# Designing an antibody Fv against a bacterial DUF4911 domain-containing protein

Target sequence: MSPSHEKGTAFESSVIAIPPARIAEFKAIIESYDNLATLRTEDPRRHHLRLYFASDQKDTVNQLIESLRERFEIRRLL

Starting Fv, with heavy (H:) and light (L:) chains each numbered sequentially: VH: EVKLVESGGGLVQPGGSLKLSCATSGFTFRNHAMYWVRQNSEKRLEWVAFITKSGSSTFYADIVKGRFTISRDNAKNTLYLQMSRLKSEDTAMYYCTRVKFQITPDGKRFLPIEDWGQGTLVTVSA VL: DIQMTQTTSSLSASLGDRVTISCRASQDLLKWFNWYQQKPDGTVKLLIFYASSLKSGVPSRFSGSGSGTDYSLTISNLEQEDIATYFCQQSLSFPWTFGGGTKLEIL

Here is the predicted structure of the unmutated complex.
């Protein structure tokens, strides 16, 4: 769950799966982008992650995920 | 301008310890991940350690794991490398480096090593 | 770990020449690949990231190409300041590994 900001900013999320061995590196890289998205564990047993972002950043976040997709073997789940 | 200035190198006997420092200026240090990279006597470049911008995660090359500790002080804009149980193969020039995202003209985002310091020499010799 | 191989350890050329430095990876890098220049005084600079993108401020006589496992750096119209050692690096996965370097000398 993303923290609510002071204004009525709408937020969305995506659920993804990444090989467990790459999650720490992926998190470090995502955290290096200018507060574009927040990553949370969705299901630790299945290594599902949830990525939260502002709705007006959706296209930018999708472009970011697509640029990393092959590198991190990302599978979109939701 | 971006400046990365390493210090703390020197001559040390096997089994000894050293702490390297990297004083930084010219950028917002707390916003950047950092690396230590070393260049050995054969001029090969070797990754040593990586630290995220907050310091929440660290990664080490296998050959230094358990002996070296990377850390940072974001209030002092300084990166550190604590080296223990030094071996002759640790003899190298140690570079402080900054990772920064670069964007291609077509908008793709990449994470190269953007800036390198001048290096500090560590010599491990009996 | 991903192995990075620069089979040419040193290269001699004349001013004005066009030179190409090659680098091969042990697996497909998906262009997560960079070139660095180390001057004789030891200073290191990023030249090219993502196989072919020039870092800001790097002269346009430098170019990078390649994909998969095979990458190259081309220097056109060689100048005296290009005396350096050139290192390739993969940034596909940790540990980010380097090639052995290619030393360029001007005749």
């Amino acid at each position: 769950m993303s923290p609510s900001h002071e204004k009525g900013t709408a937020f969305e999320s995506s659920v993804i799966a990444i090989p467990p061995a790459r999650i720490a590196e992926f998190k470090a890289i995502i955290e290096s982008y200018d507060n574009l998205a927040t990553l949370r564990t969705e299901d630790p047993r299945r290594h599902h992650l949830r990525l939260y972002f502002a709705s007006d950043q959706k296209d930018t976040v999708n472009q970011l995920i697509e640029s990393l997709r092959e590198r991190f073997e990302i599978r979109r789940l939701l | 301008e971006v400046k990365l200035v390493e210090s703390g190198g020197g001559l040390v006997q096997p089994g000894g310890s050293l702490k390297l420092s990297c004083a930084t200026s010219g950028f917002t240090f707390r916003n950047h991940a950092m690396y230590w990279v070393r260049q050995n006597s054969e001029k090969r470049l070797e990754w040593v350690a990586f630290i995220t911008k907050s310091g929440s995660s660290t990664f080490y090359a296998d050959i230094v794991k358990g002996r070296f500790t990377i850390s940072r002080d974001n209030a002092k804009n300084t990166l550190y490398l604590q080296m223990s149980r030094l071996k002759s193969e640790d003899t190298a020039m140690y570079y402080c480096t900054r990772v920064k995202f670069q964007i291609t003209p077509d908008g793709k985002r990449f994470l190269p090593i953007e800036d390198w310091g001048q290096g500090t020499l560590v010599t491990v010799s009996a | 770990d991903i192995q990075m191989t620069q089979t040419t350890s040193s290269l001699s050329a004349s001013l004005g020449d066009r030179v190409t430095i090659s680098c091969r990876a042990s697996q497909d890098l998906l262009k997560w690949f960079n070139w660095y220049q180390q001057k004789p005084d030891g200073t290191v600079k990023l030249l090219i990231f993502y196989a072919s993108s020039l870092k800001s401020g790097v002269p346009s006589r430098f170019s990078g190409s390649g994909s998969g496992t095979d990458y190259s750096l081309t220097i056109s119209n060689l100048e005296q300041e290009d005396i350096a050692t050139y290192f390739c690096q993969q940034s596909l996965s940790f540990p980010w590994t380097f090639g052995g370097g290619t030393k360029l000398e001007i005749l």

All structures and changes in binding described here are computed predictions, not measurements.

## The light-chain loops and CDR-H2

The variant with tyrosine in place of L:Leu30, set against the starting design, is a weaker predicted binder. In CDR-L1, the leucine rests against Glu70 (residues without a prefix belong to the target). A rigid ring may fit poorly there, but this variant cannot be placed reliably on the target, so the cause is uncertain. Leucine stays.

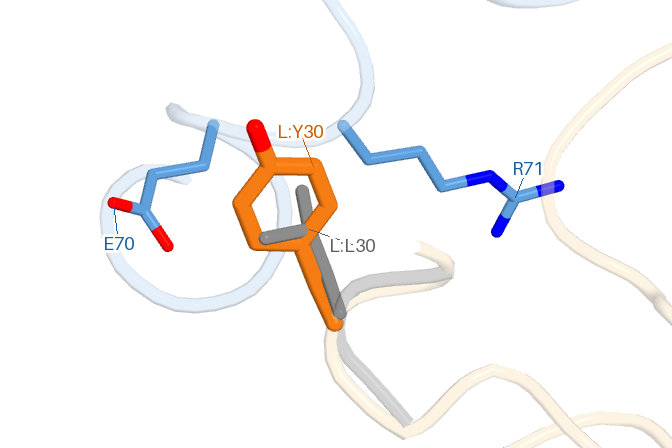
Tyrosine in place of L:Leu30, overlaid on the earlier design's pose near Glu70 and Arg71, with the old side chain gray, the new one orange and target residues blue. Only one of the repeated predictions is pictured each time, with dashes for its possible hydrogen bonds; only those that persist from model to model count as bonds in the text.

Predicted binding with glycine in place of H:Ser56 is about the same. This CDR-H2 serine only grazes Glu31, and glycine makes no lasting contact, so there seems to be little to lose in this design. Serine is kept.

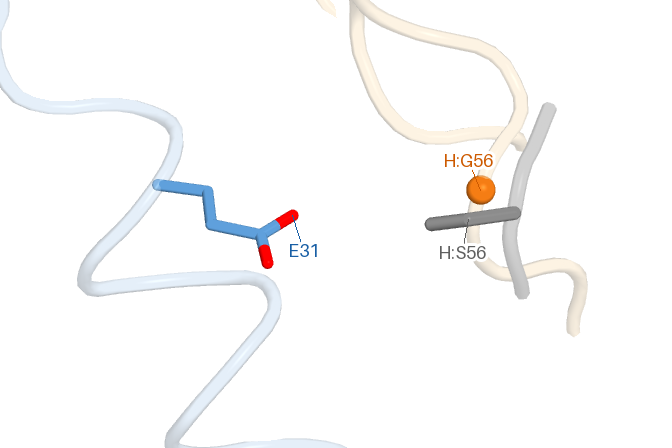
Glycine in place of H:Ser56, near Glu31.

Versus the starting design, the variant with phenylalanine in place of L:Leu92 is predicted to be the stronger binder, and it becomes the best design so far. Either residue at this CDR-L3 position hydrogen-bonds through its backbone to Arg22 and Arg71 and packs against Arg71. Since the partners are unchanged, the gain may come from how well an aromatic face suits arginine's flat, charged group.

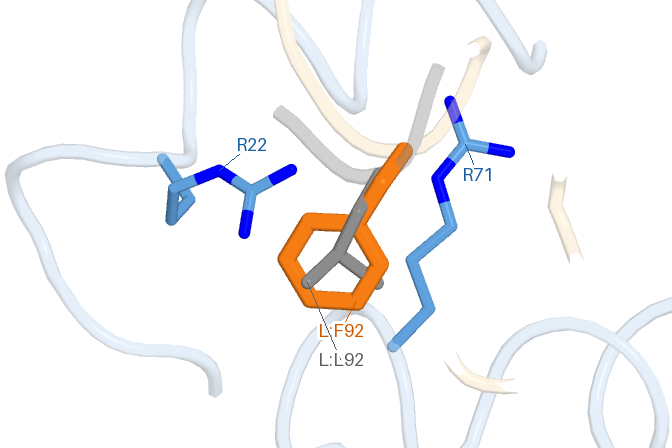
Phenylalanine in place of L:Leu92, with Arg22 and Arg71.

With glutamine in place of L:Leu30, the modelled affinity holds steady. Glutamine still lies against Glu70 and adds a hydrogen bond to the backbone of Arg71. That bond may only repay the cost of pulling the amide away from water, and the substitution is not adopted.

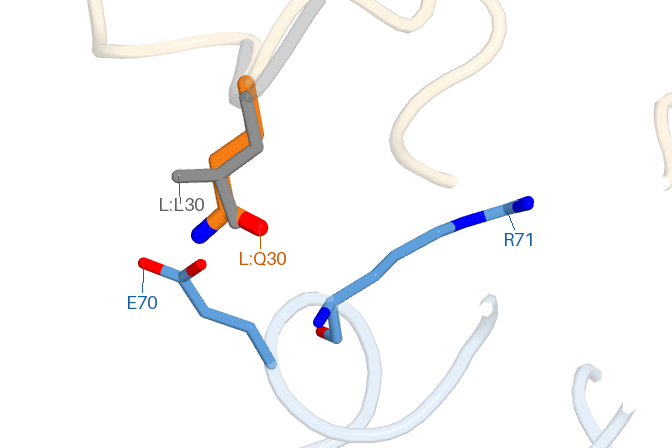
Glutamine in place of L:Leu30, with Glu70 and Arg71.

## The central surface around Ser32 and Tyr33

If methionine goes in place of H:Arg109, binding is expected to improve. In CDR-H3, the arginine packs on Tyr33 and hydrogen-bonds to it through the backbone. Methionine keeps those contacts, extends the packing to Gln63 and Leu64, and adds a backbone hydrogen bond to Ser67. The backbone of H:Gly107 also bonds to Gln63. A flexible, uncharged side chain probably settles between Tyr33 and Leu64 more easily than a charged one. Methionine is carried forward.

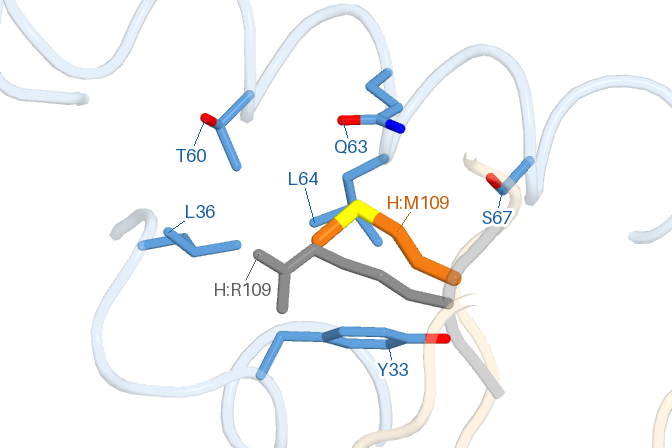
Methionine in place of H:Arg109, with Tyr33, Gln63, Leu64 and Ser67.

The variant with glycine in place of H:Ala33 and aspartate in place of H:Thr52 is predicted to bind less strongly than the best design so far. In CDR-H1, a faint contact with Ser32 becomes a backbone-to-backbone hydrogen bond, while H:Asn31 bonds to Asp34 and H:Tyr35 to Tyr33. In CDR-H2, however, threonine's packing on Ala28 gives way to a negative charge near Glu31. H:Ser56 loses the hydrogen bond it has by now formed with Glu31, and H:Met109 loses its hold on Tyr33. Charge repulsion is a plausible cause, though neither substitution is tested alone. Both are dropped.

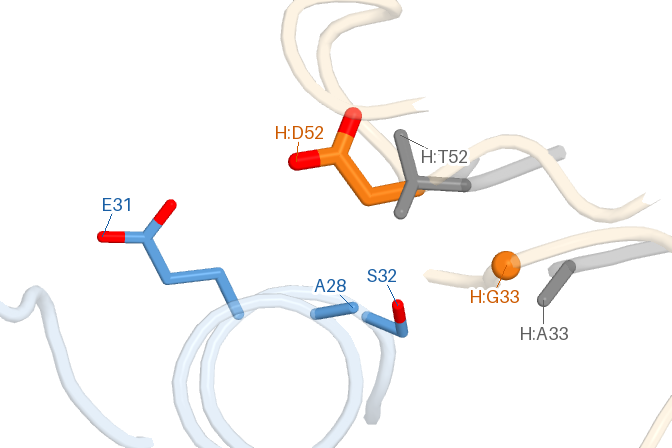
Aspartate in place of H:Thr52 and glycine in place of H:Ala33, with Ala28, Glu31 and Ser32.

The variant with isoleucine in place of H:Lys108 and aspartate in place of L:Ser91, set against the best design so far, is a stronger predicted binder. The CDR-H3 lysine only brushes Gln63 and Ser67, whereas isoleucine packs against Ser67. In CDR-L3, aspartate retains serine's backbone hydrogen bond to Arg71. Closer packing or a negative charge near that arginine could each help, but their shares cannot be separated. Both are kept.

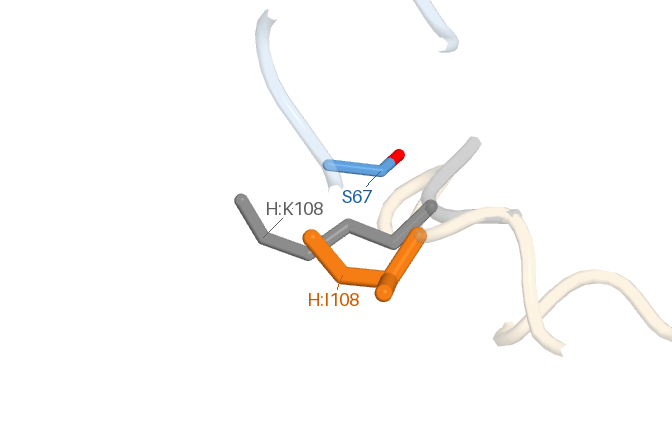
Isoleucine in place of H:Lys108, with Ser67.

Predicted binding with histidine in place of H:Ser56 and tryptophan in place of H:Leu111 is much weaker. Histidine gives up serine's hydrogen bond to Glu31 and finds no stable partner. In CDR-H3, leucine packs on Ser32 and Tyr33, while tryptophan lies against Ile29, Tyr33 and Leu64. H:Lys53 loses its bond to the Glu31 backbone, and H:Met109 its bond to Tyr33. The large ring may be displacing its neighbours, although histidine could share the blame. Neither is retained.

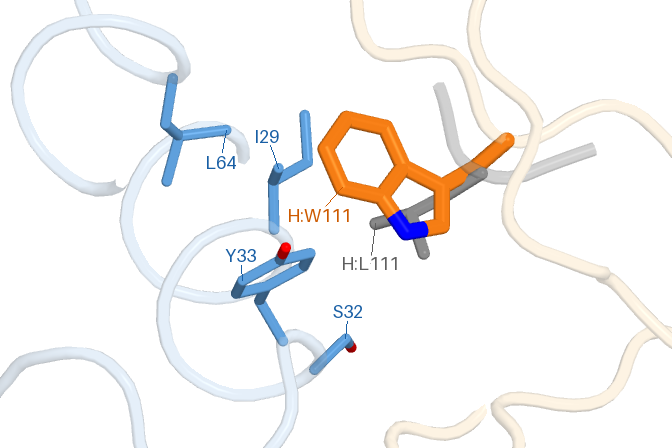
Tryptophan in place of H:Leu111, with Ile29, Ser32, Tyr33 and Leu64.

Versus the best design so far, the variant with proline in place of both H:Lys53 and H:Phe101 is predicted to be the stronger binder. The CDR-H2 lysine packs on Glu31 and hydrogen-bonds to Asn35 and the Glu31 backbone, whereas proline simply packs on Glu31 and Ser32. In CDR-H3, H:Pro101 lies against Tyr33 as the phenylalanine does.

Elsewhere, H:Ser57 gains a hydrogen bond to Glu31, H:Asn31 meets Asp34 and H:Met109 reaches Thr60, at the cost of the H:Met109 bond to Tyr33 and the packing of H:Phe59 on Glu25. Proline restricts the backbone and may hold these loops in a useful shape, but neither substitution can be credited alone. Both are carried forward.

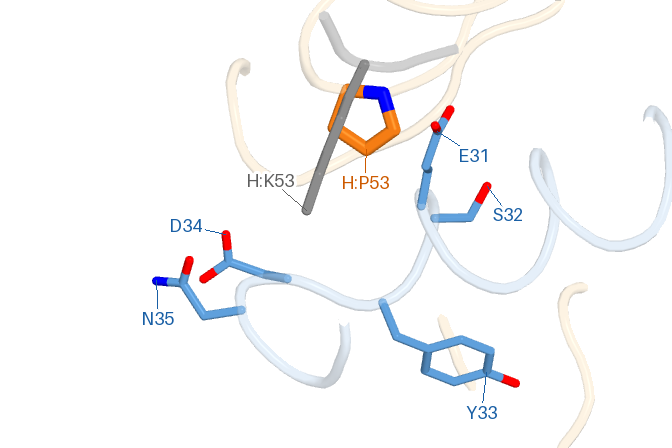
Proline in place of H:Lys53, with Glu31, Ser32, Asp34 and Asn35.

With phenylalanine in place of H:Leu111, the modelled affinity falls sharply. Leucine now packs on Ile29, Ser32 and Tyr33. Phenylalanine touches all of these plus Leu64, yet H:Met109 leaves Thr60 and L:Trp96 loses a hydrogen bond to Glu25. This substitution is made alone, and together with the tryptophan result it suggests a space too tight for an aromatic ring. Leucine stays.

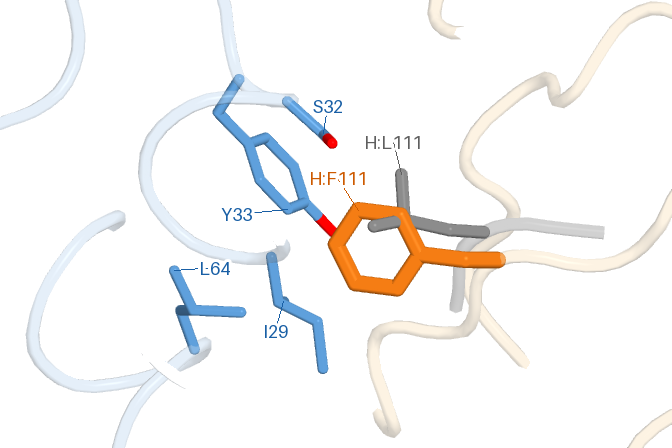
Phenylalanine in place of H:Leu111, with Ile29, Ser32, Tyr33 and Leu64.

## The helical surfaces around Glu31 and Arg71

If threonine goes in place of H:Ser57, binding is expected to stay about the same. Both residues offer a hydroxyl that hydrogen-bonds to Glu31 from CDR-H2. The extra methyl group, and new packing of H:Phe50 on Ala28, apparently add little, so serine remains.

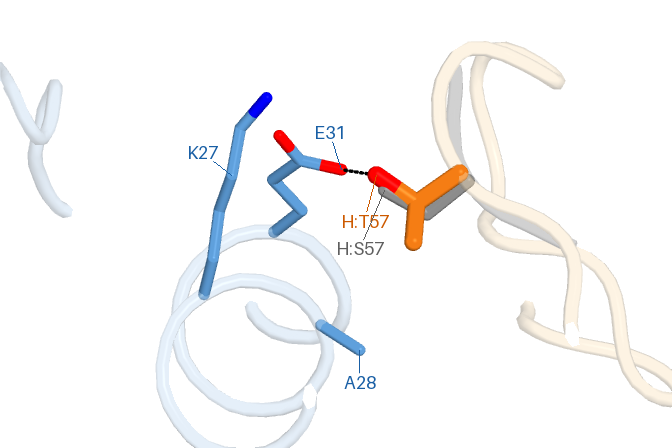
Threonine in place of H:Ser57, with Lys27, Ala28 and Glu31.

The variant with tyrosine in place of both L:Trp32 and L:Phe92 is predicted to bind less strongly than the best design so far. In CDR-L1, tryptophan packs on Leu68 and Arg71. Tyrosine keeps Arg71 but exchanges Leu68 for a hydrogen bond to the Ser67 backbone. L:Tyr92 makes the same contacts as phenylalanine, and L:Trp96 loses its bond to Glu25. Uncovering hydrophobic Leu68 may be the cost, though the pairing leaves this unproven. Both are set aside.

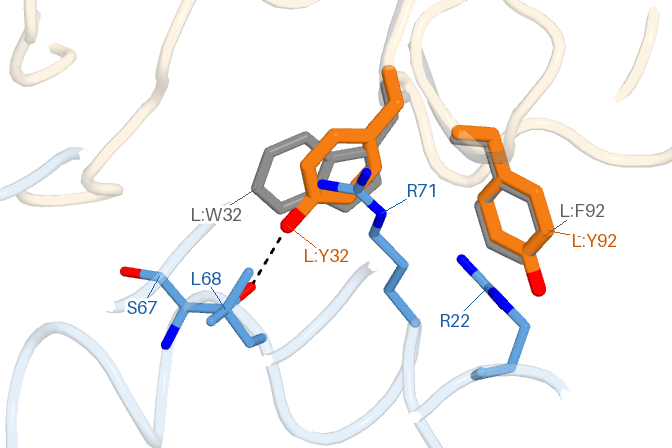
Tyrosine in place of L:Trp32 and L:Phe92, with Arg22, Ser67, Leu68 and Arg71.

## The margins of the interface

The variant with valine in place of H:Phe110, set against the best design so far, is a stronger predicted binder and takes over that role. Either CDR-H3 residue only skims Tyr33, and the L:Trp96 bond to Glu25 is lost here too, so that bond appears dispensable. The contacts do not explain the gain, which might come from the loop's own shape.

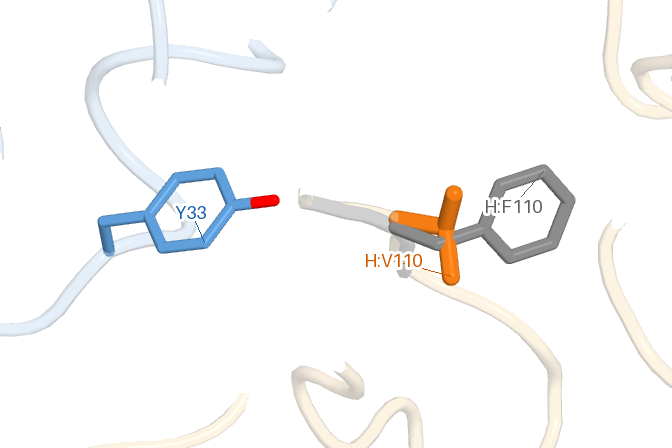
Valine in place of H:Phe110, near Tyr33.

Predicted binding with serine in place of H:Phe50 is essentially unchanged. The CDR-H2 ring lightly touches Ala28 and Ser32, and serine has no persistent contact. Packing is lost between H:Thr52 and Ala28, H:Pro53 and Glu31, and H:Phe59 and Ala24, while L:Phe94 picks up Ala28, perhaps compensating. Phenylalanine is kept.

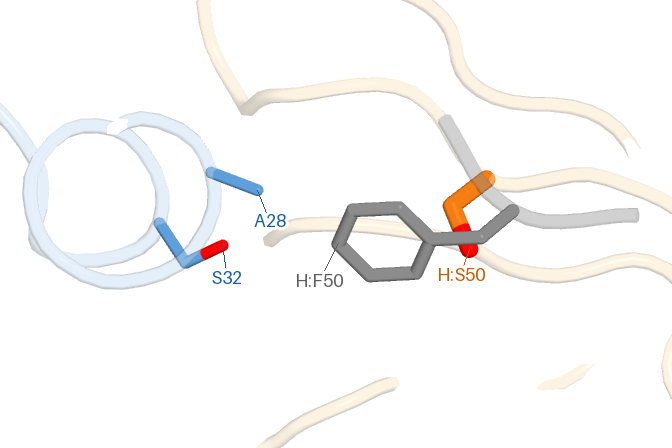
Serine in place of H:Phe50, near Ala28 and Ser32.

Versus the best design so far, the variant with phenylalanine in place of H:Pro53 is predicted to be an equally good binder. The ring preserves the packing on Glu31 and Ser32 and extends it to Asp34. This position seems to have room for bulk without needing proline's rigidity, but nothing is gained and proline stays.

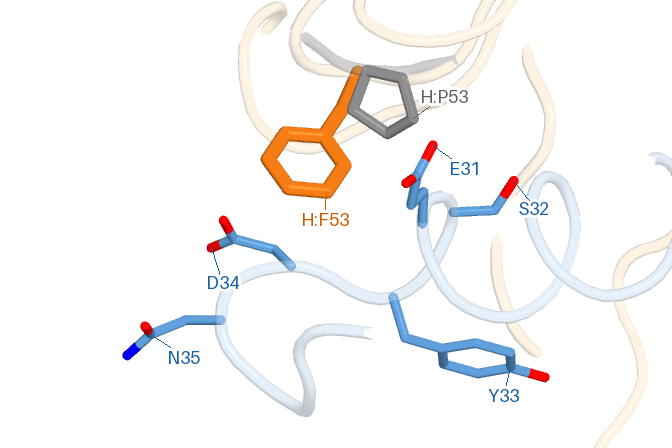
Phenylalanine in place of H:Pro53, with Glu31, Ser32 and Asp34.

With threonine in place of H:Ile103, the modelled affinity holds steady. Both side chains sit at the fringe of Gln63, probably too loosely for their polarity to matter. CDR-H3 keeps its isoleucine.

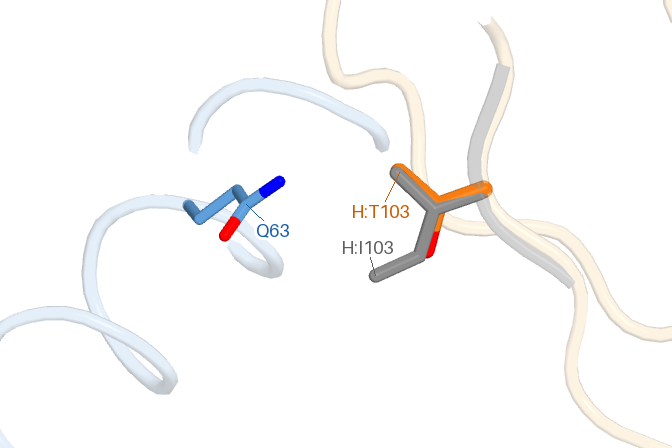
Threonine in place of H:Ile103, near Gln63.

If arginine goes in place of L:Leu30, binding is expected to remain much the same. Packing on Glu70 is replaced by a salt bridge, which may be worth little if water competes for the charges. Leucine is retained.

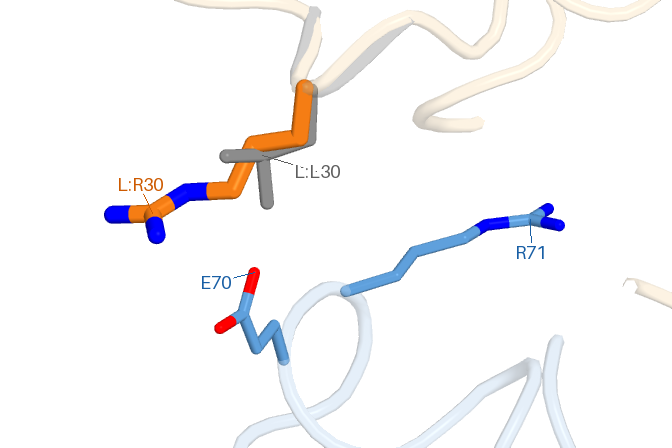
Arginine in place of L:Leu30, with Glu70 and Arg71.

## What the predictions favor

The best design overall carries H:Pro53, H:Pro101, H:Ile108, H:Met109, H:Val110, L:Asp91 and L:Phe92. It has a confidently modelled interface and is predicted to bind far better than the starting design.

Its sequence: VH: EVKLVESGGGLVQPGGSLKLSCATSGFTFRNHAMYWVRQNSEKRLEWVAFITPSGSSTFYADIVKGRFTISRDNAKNTLYLQMSRLKSEDTAMYYCTRVKPQITPDGIMVLPIEDWGQGTLVTVSA VL: DIQMTQTTSSLSASLGDRVTISCRASQDLLKWFNWYQQKPDGTVKLLIFYASSLKSGVPSRFSGSGSGTDYSLTISNLEQEDIATYFCQQDFSFPWTFGGGTKLEIL

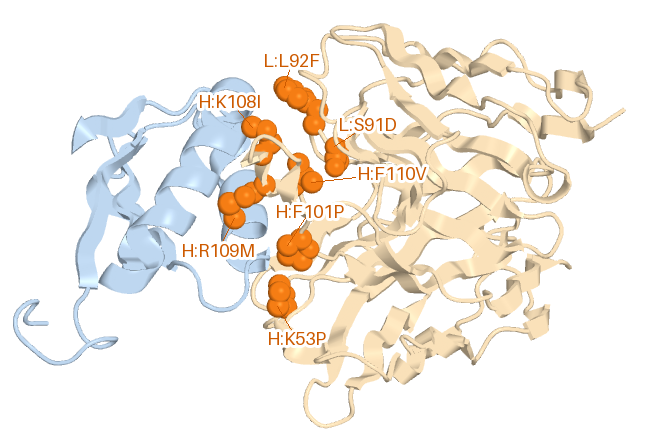
The final complex, with the target pale blue, the binder pale orange and side chains that differ from the start as orange spheres.

Around Tyr33 and the helix bearing Leu64, the predictions favor nonpolar CDR-H3 side chains of moderate size. Flexible H:Met109 spans Tyr33, Thr60, Gln63 and Leu64, while H:Leu111 fits against Ile29, Ser32 and Tyr33. H:Pro101 and H:Ile108 flank them, although each was introduced as part of a pair. Just off the interface, valine is preferred to phenylalanine at H:110.

At Arg71, they favor aromatic packing from L:Phe92 and L:Trp32, the latter also covering Leu68, with backbone hydrogen bonds from L:Asp91 and L:Phe92. Along the helix from Ala24 to Ser32, the favored design puts the small hydroxyl side chains of H:Ser56 and H:Ser57 on Glu31, with packing from H:Thr52, H:Pro53, H:Phe59 and L:Phe94.

The clearest thing to avoid is an aromatic ring at H:111. Tyrosine at L:30 also fares worse, for uncertain reasons, though leucine, glutamine and arginine all serve there. An acid at H:52 beside Glu31 and a smaller ring at L:32 are suspect, but only on the evidence of paired substitutions. Extra contacts alone are a poor guide to predicted binding, which on this target seems to depend more on side chains whose size and charge fit the site.